# Side-chain substitutions in a nanobody against a META domain-containing protein

The target was a META domain-containing protein from Flavobacteriaceae, possibly a single domain of it.

Target sequence: MKNLKLLFTFLILTSTLISCKCFKGKSSETMINLENTSWQLIKTKDRNYVVNEEKPDGISISFADANFSSSDGCNALGGEYKTEGNTIEFGPTRATMRYCDEEYMRKFGYYVPFHSVEKFEIKNNKLYLYESDGKTLLAEYSKK

Starting nanobody (the binder), numbered sequentially rather than by an antibody scheme: EVQLVESGGGLVQAGGSLRLSCVASGITYNLPFMAWYRQPPGNERDWVATIAYDTTYYADSVKGRFTVSRDNAKNTLYLQMNSLEPEDTATYYCWDFGRNIWGQGTLVTVSS

The two are predicted to dock like this:
Amino acid sequence: MKNLKLLFTFLILTSTLISCKCFKGKSSETMINLENTSWQLIKTKDRNYVVNEEKPDGISISFADANFSSSDGCNALGGEYKTEGNTIEFGPTRATMRYCDEEYMRKFGYYVPFHSVEKFEIKNNKLYLYESDGKTLLAEYSKK
Amino acid sequence: EVQLVESGGGLVQAGGSLRLSCVASGITYNLPFMAWYRQPPGNERDWVATIAYDTTYYADSVKGRFTVSRDNAKNTLYLQMNSLEPEDTATYYCWDFGRNIWGQGTLVTVSS
């Protein structure tokens, strides 16, 4: 029991020491930080976003707690994400199981193939998601 | 209650083909949100392909070689793998990402 308490105390102390890494200032490799941001869909590869008056807040993507959350216009989508430089990786992506008919999805459905996304860019309050070539646009968002 | 069982894995020579099946049991409706993942030996699980509604998406490494399809009457997802390479060696998993249910995997080994 004494040794287990000491291990807990050391683990807590080491975690606080690790959290002070930002003060070292050595890294000129500041990652572009998507964490705690939210973006509203402007378009996908295939089409521009069309306002749905039944869902006036539009379609968004949000990044928090190393997770993303979004929508395809009918179902919520989400999973883990990680970034390195201008590279982004979306982990396994969950969906809800709400039914929307084909007519609705043709008009208001917007699926982003998150697993095909490998690059991103933030420019002029817009978020761009690209394939691995850094040129083929999969989705474009504006800052919320 | 819902279970996914993969089958069709095995040993195949480079350049060969395999078809994997993923049979869903314990349900009576379609499988609108399904994916294939693979885990190479000693590595993390990698995305292979997704079917969402009626649209399919593929990882760059498998485009043109692999095809996902679905038979809703049989509650079965398929992965047709052609022109197999040694780098395709992995345990292949199907994932119902609407219900968050994974299969137990089927091993594919591609020999040179």

All structures and binding effects described here were computed, and none was measured.

## Y53F

In the starting design, the first baseline, binder Y53 in CDR2 hydrogen-bonded to target D72 and N75 and packed against D72 and M105. Here Y53F lowered predicted binding. The mutant could not be placed reliably on the target. Phenylalanine keeps the ring but lacks the hydroxyl, so the hydrogen bonds probably mattered.

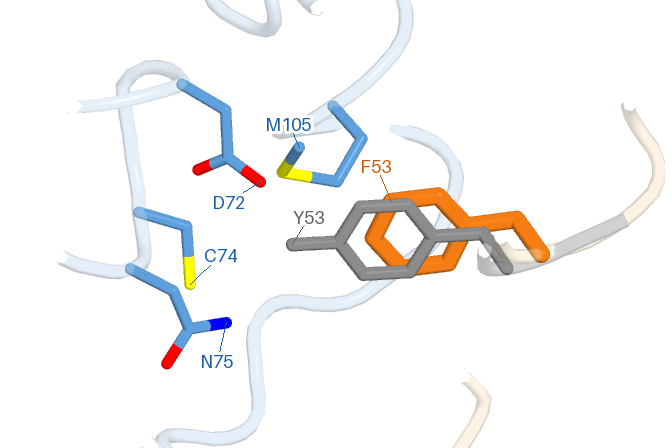
Y53F laid onto the baseline pose near target D72, N75 and M105, with the old side chain gray, the new one orange and target residues blue. The close-ups each come from a single predicted structure, whose polar contacts are dashed; only those that persist from model to model count as bonds in the text.

## A52M

Binder A52, also in CDR2, rested against target Y111. With A52M, the complex was expected to be less stable. No dependable binding geometry emerged, leaving it unclear why the longer, flexible side chain was a poor match.

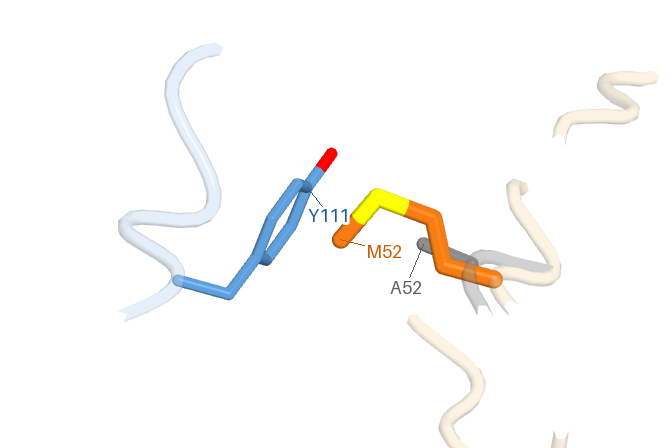
A52M laid onto the baseline pose beside target Y111.

## G98A

Binder G98 in CDR3 only grazed target A95 and M97. Versus the baseline, G98A was predicted to bind worse. Its position on the target was uncertain. Glycine allows backbone angles that other residues resist, and the loop may have relied on that freedom.

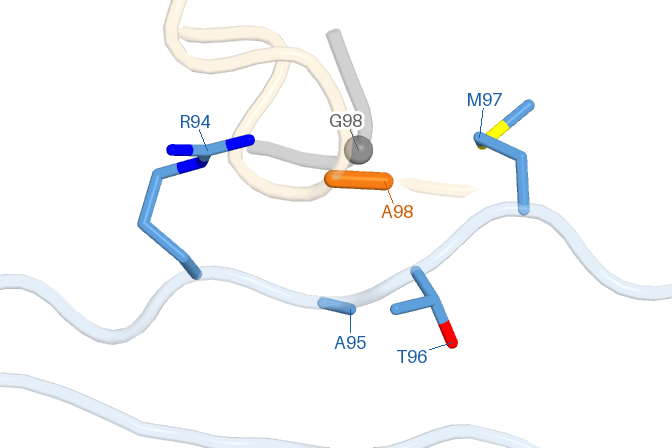
G98A laid onto the baseline pose near target A95 and M97.

## Y53R and F97L

This mutant changed both binder Y53, the partner of target D72, N75 and M105, and binder F97 in CDR3. F97 lay along target T93, R94 and A95 and shared a backbone hydrogen bond with A95. When Y53R and F97L were modeled together, the complex was destabilized. No trustworthy pose resulted, and the effects of the two substitutions could not be separated.

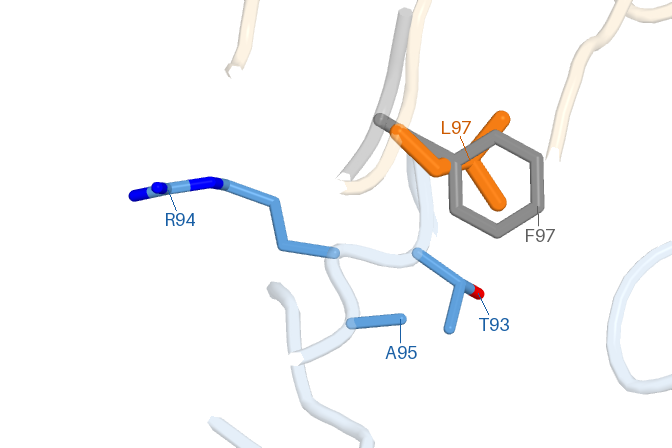
The F97L site of the double mutant, with target T93, R94 and A95.

## F97R

Binder F97, on the target's T93–A95 stretch, was next replaced alone. Upon F97R, the complex was predicted to form less readily. The model settled on no clear arrangement. A positive charge may have been unwelcome at a packing site beside target R94.

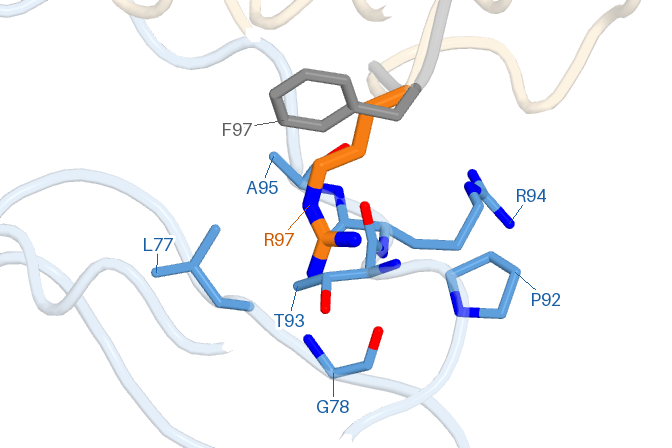
F97R laid onto the baseline pose near target P92, T93, R94 and A95.

## F97M

The same binder ring on target T93, R94 and A95 was exchanged for methionine. Here F97M raised predicted binding greatly and became the baseline.

Binder M97 kept the packing on target T93 and the backbone bond to A95. Binder F33 gained target Y111, while binder P32 and F33 both lost target M97. The contacts alone did not explain so large a gain, but a slender, uncharged side chain may have let the loop seat more comfortably.

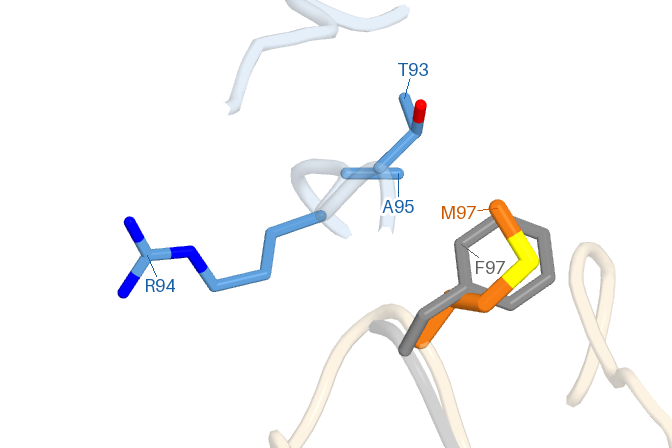
F97M with target T93, R94 and A95.

## D54G

Binder D54 in CDR2 held its negative charge close to target E102. Once the binder acquired D54G, the complex was expected to be more stable, and the substitution was carried forward. G54 made no lasting contact with the target. The benefit probably came from removing repulsion between two carboxylates, although added loop flexibility could have contributed.

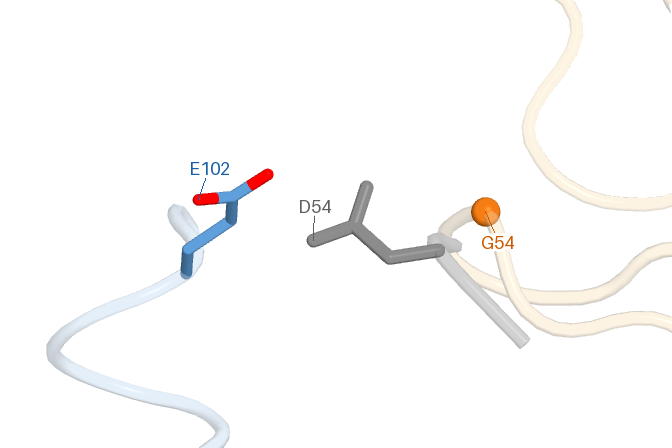
D54G beside target E102.

## A52F

Binder A52, against target Y111, was replaced with an aromatic residue. Versus the baseline, A52F was predicted to bind better, and it was retained.

The ring packed on target L77 as well as Y111. Binder Y53 gave up target D72 but gained packing on E102 and a backbone hydrogen bond to R106, while binder F33 traded target Y111 for M97. A flat, rigid ring may have fitted this hydrophobic patch in a way that methionine had not.

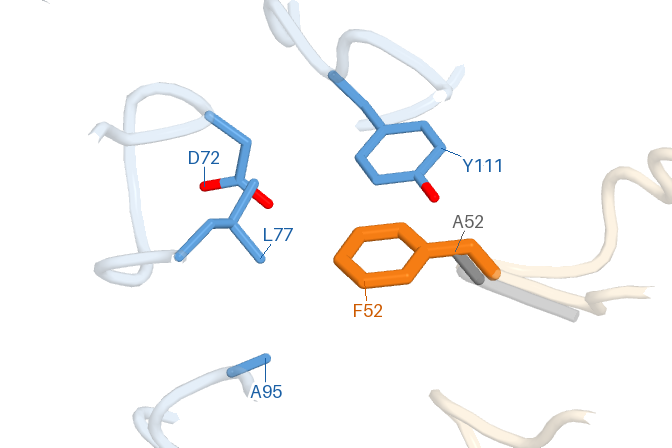
A52F with target D72, L77, A95 and Y111.

## G54D

Binder G54, which only brushed target E102 and R106, was returned to aspartate. When G54D was modeled, the complex was strongly destabilized. The mutant lacked a reliable pose. This reversal supported the inference that an acid near target E102 was costly.

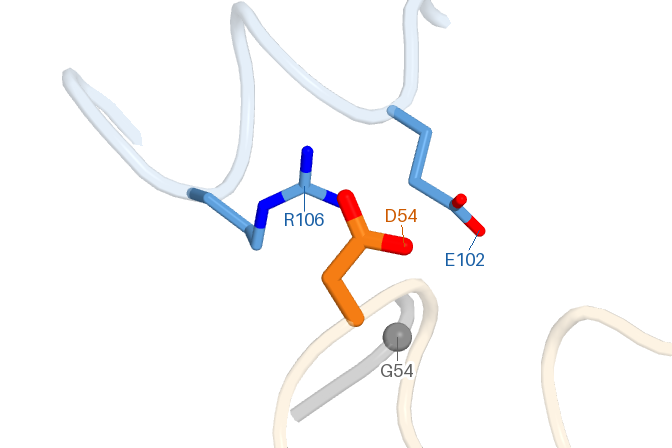
G54D laid onto the baseline pose near target E102 and R106.

## P32V and F52N

Binder P32 in CDR1 lay against target M97, and binder F52 against target L77 and Y111. Upon P32V and F52N, the complex was predicted to form far less readily. Its geometry was left in doubt. A polar amide may have suited the hydrophobic patch poorly, but the loss of proline could also have been responsible.

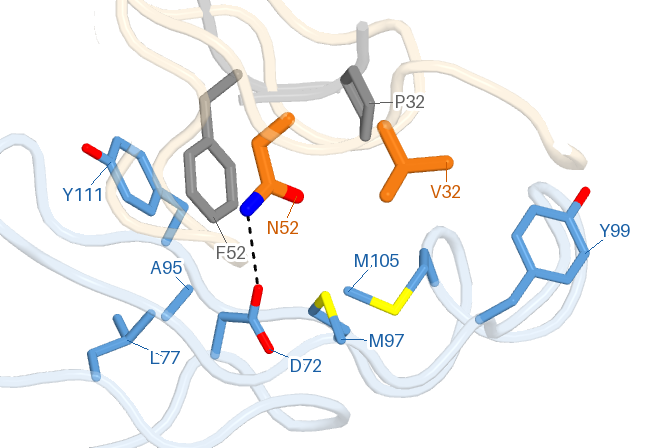
P32V and F52N with target L77, M97 and Y111.

## T50P and Y53T

Binder T50 in CDR2 lightly touched target Y111 and H115. Binder Y53 now hydrogen-bonded to target N75, packed on E102 and M105, and had its backbone bond to R106. Here T50P with Y53T lowered predicted binding sharply. No convincing placement was found. Proline could have distorted the backbone and threonine lacks tyrosine's reach, but neither was tested alone.

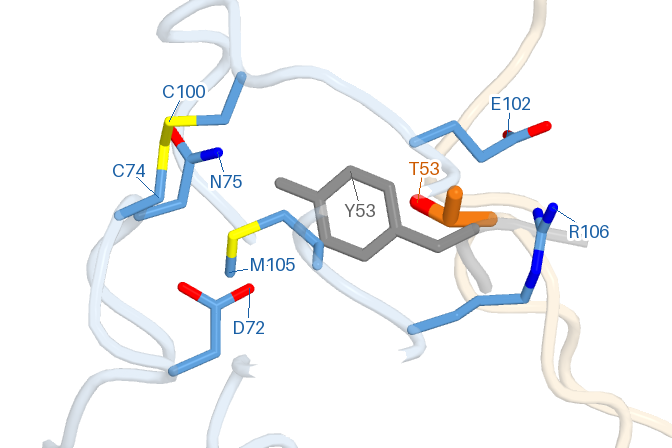
The Y53T site of the double mutant, laid onto the baseline pose near target N75, E102, M105 and R106.

## G98Y

Binder G98, in marginal contact with target A95 and M97, was given a large side chain. With G98Y, the complex was expected to be less stable.

The tyrosine hydrogen-bonded to target D72 and packed on D72, N75 and A95, but the binder shifted. Binder F33 and T50 gained contacts with target Y111, while F33 lost target A95 and M97 and binder Y37 lost target P92. The new contacts apparently did not repay the displacement. As with alanine, giving up glycine's compactness or flexibility seemed costly.

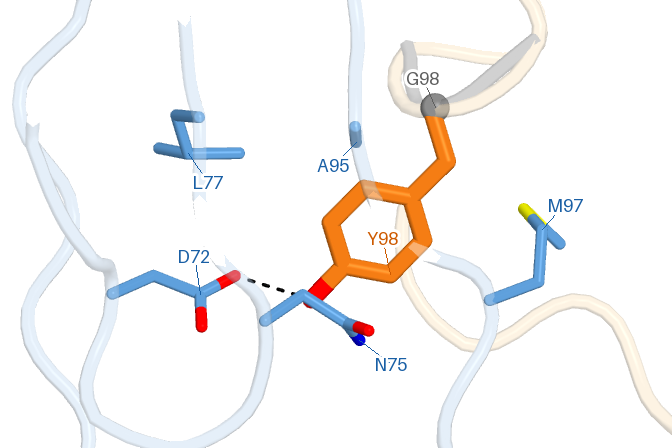
G98Y with target D72, N75, A95 and M97, the old binder laid onto the new pose.

## Y57R

Binder Y57 in CDR2 packed against target Y111 and P113. Versus the baseline, Y57R was predicted to bind far worse. The mutant could not be positioned with confidence. Aromatic rings pack well against proline and other rings, and a flexible, charged chain was probably a poor substitute.

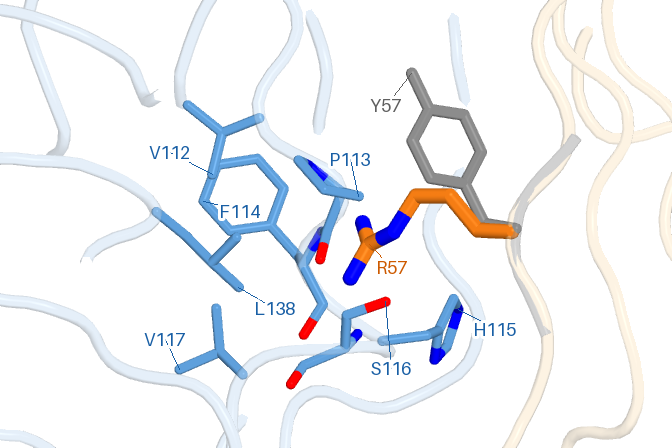
Y57R laid onto the baseline pose near target P113, H115 and S116.

## Y53F alongside F52

Binder Y53 again lost its hydroxyl, this time in a baseline where it contacted target N75, E102, M105 and R106 but no longer D72. When Y53F was modeled, the complex was severely destabilized. The pose was again uncertain. The hydroxyl thus appeared important even without D72, plausibly through its bond to target N75.

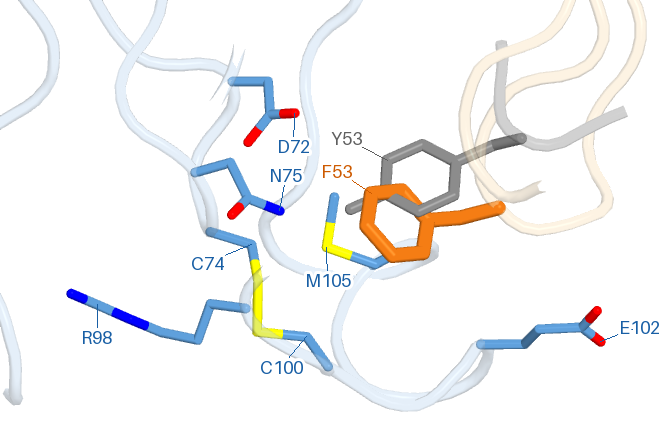
Y53F with target D72, N75, E102 and M105.

## Y57Q

The ring of binder Y57, on target Y111 and P113, was replaced with a neutral amide. Upon Y57Q, the complex was predicted to form much less readily. No well-defined arrangement emerged. Since glutamine and arginine both fared badly, the missing ring was a likelier cause than charge.

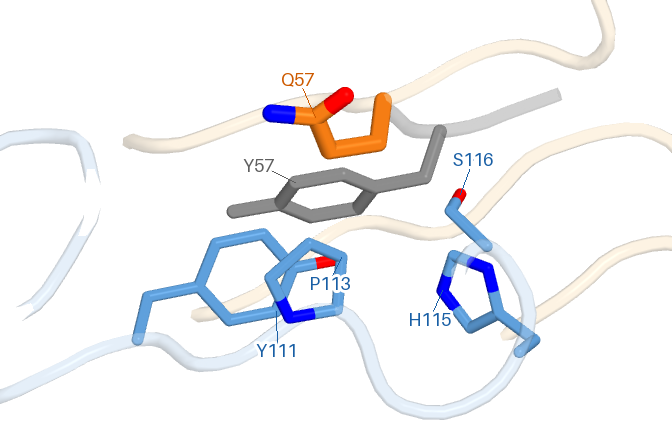
Y57Q with target Y111, P113 and H115.

## P32M and F52A

Binder P32 packed on target M97, and binder F52 on target L77 and Y111. Here P32M with F52A raised predicted binding, and the pair entered the baseline.

Binder M32 only skimmed target N75, R98, C100 and E102, and binder A52 kept Y111 but not L77. Binder Y53 recovered its hydrogen bond and packing with target D72, while binder F33 moved from target M97 to Y111. The restored D72 contact may have helped, but neither substitution could be credited alone. The best size at position 52 seemed to depend on its neighbors.

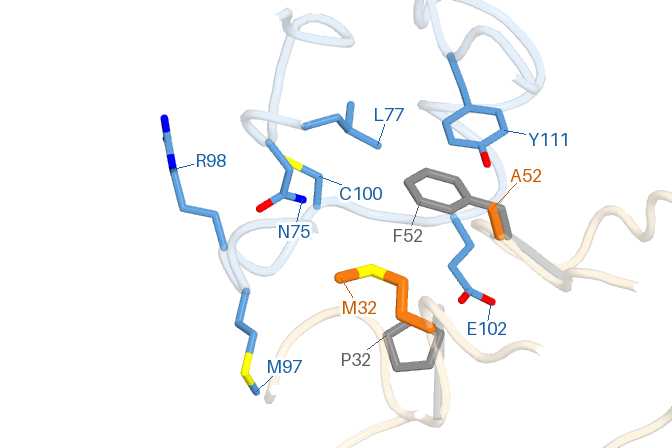
P32M and F52A with target N75, L77, M97, E102 and Y111.

## Y53L

Binder Y53 now hydrogen-bonded to target D72 and N75, packed on D72, E102, M105 and Y111, and kept the backbone bond to R106. With Y53L, the complex was expected to be far less stable. The model gave no reliable placement. Leucine offers neither ring nor hydroxyl, so hydrophobicity alone was apparently insufficient.

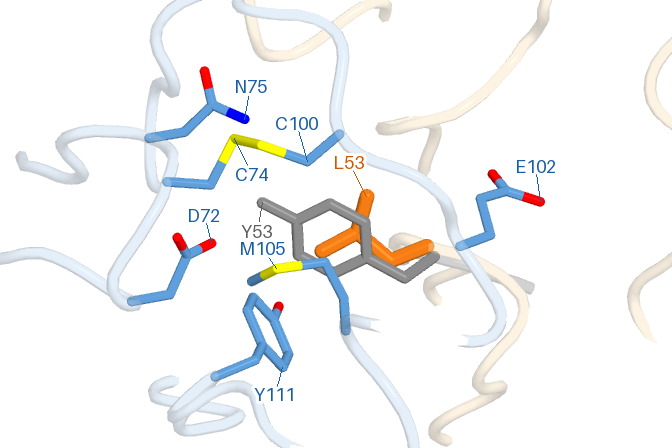
Y53L laid onto the baseline pose near target D72, N75, E102, M105 and Y111.

## R99Y

Binder R99 in CDR3 lay against target M97. Versus the baseline, R99Y was predicted to bind far worse. The tyrosine still packed on target M97, but binder Y53 lost its packing on target E102 and its backbone bond to R106. The cost may therefore have arisen indirectly, at CDR2, although the contacts did not show how.

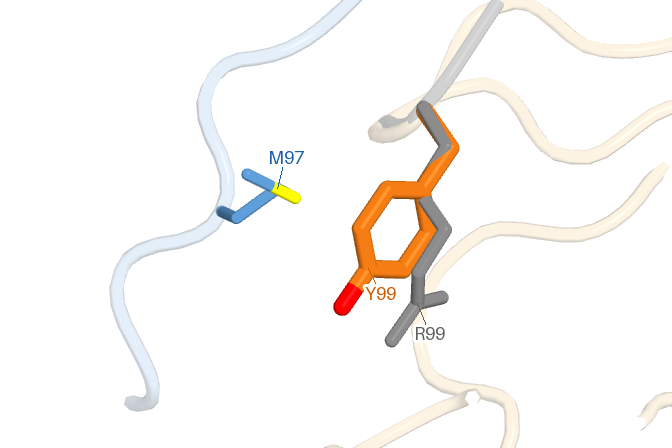
R99Y beside target M97.

## The resulting design

The best design carried P32M, D54G and F97M, with position 52 back at alanine. It had a confidently modeled interface and was predicted to bind far better than the starting nanobody.

Final sequence: EVQLVESGGGLVQAGGSLRLSCVASGITYNLMFMAWYRQPPGNERDWVATIAYGTTYYADSVKGRFTVSRDNAKNTLYLQMNSLEPEDTATYYCWDMGRNIWGQGTLVTVSS

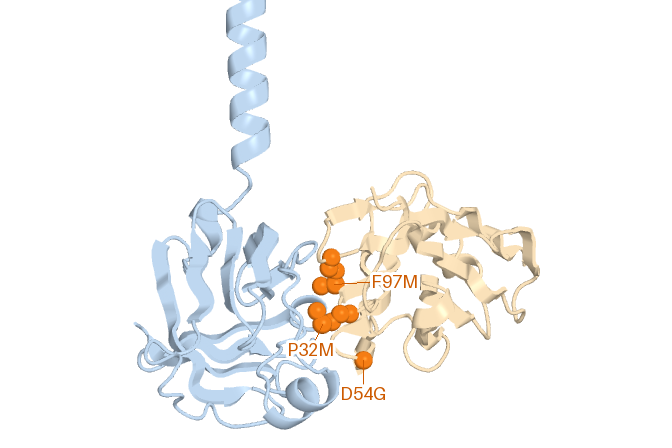
The whole final complex, with the target pale blue, the binder pale orange and the side chains that differ from the start as orange spheres.

## What the target wanted from a binder

The predictions favored tyrosine at binder position 53, with its ring against target M105 and its hydroxyl available to D72 and N75. They also favored a ring at binder 57 against target Y111 and P113. At binder 97, methionine did best, packing on target T93 while its backbone bonded to A95. Glycine was preferred at binder 54 and 98, and arginine over tyrosine at 99. Binder 52 accommodated phenylalanine or alanine, the latter doing best alongside binder M32.

Other contacts in the final model were never tested by substitution. Binder F33 packed on target N75, A95 and Y111, and binder W95 and N100 lay along the target's P92–R94 stretch. In the framework, binder Y37 and W47 met target H115, and binder R70 formed a salt bridge with target E102. Binder D60 hydrogen-bonded to target S132, despite lying near the like charge of E118.

The predictions argued against an acid at binder 54, removal of the hydroxyl at 53 or the ring at 57, methionine at 52, arginine at 97, and added bulk at 98. More contacts did not by themselves make a better design: a substitution also had to leave the rest of the interface well seated.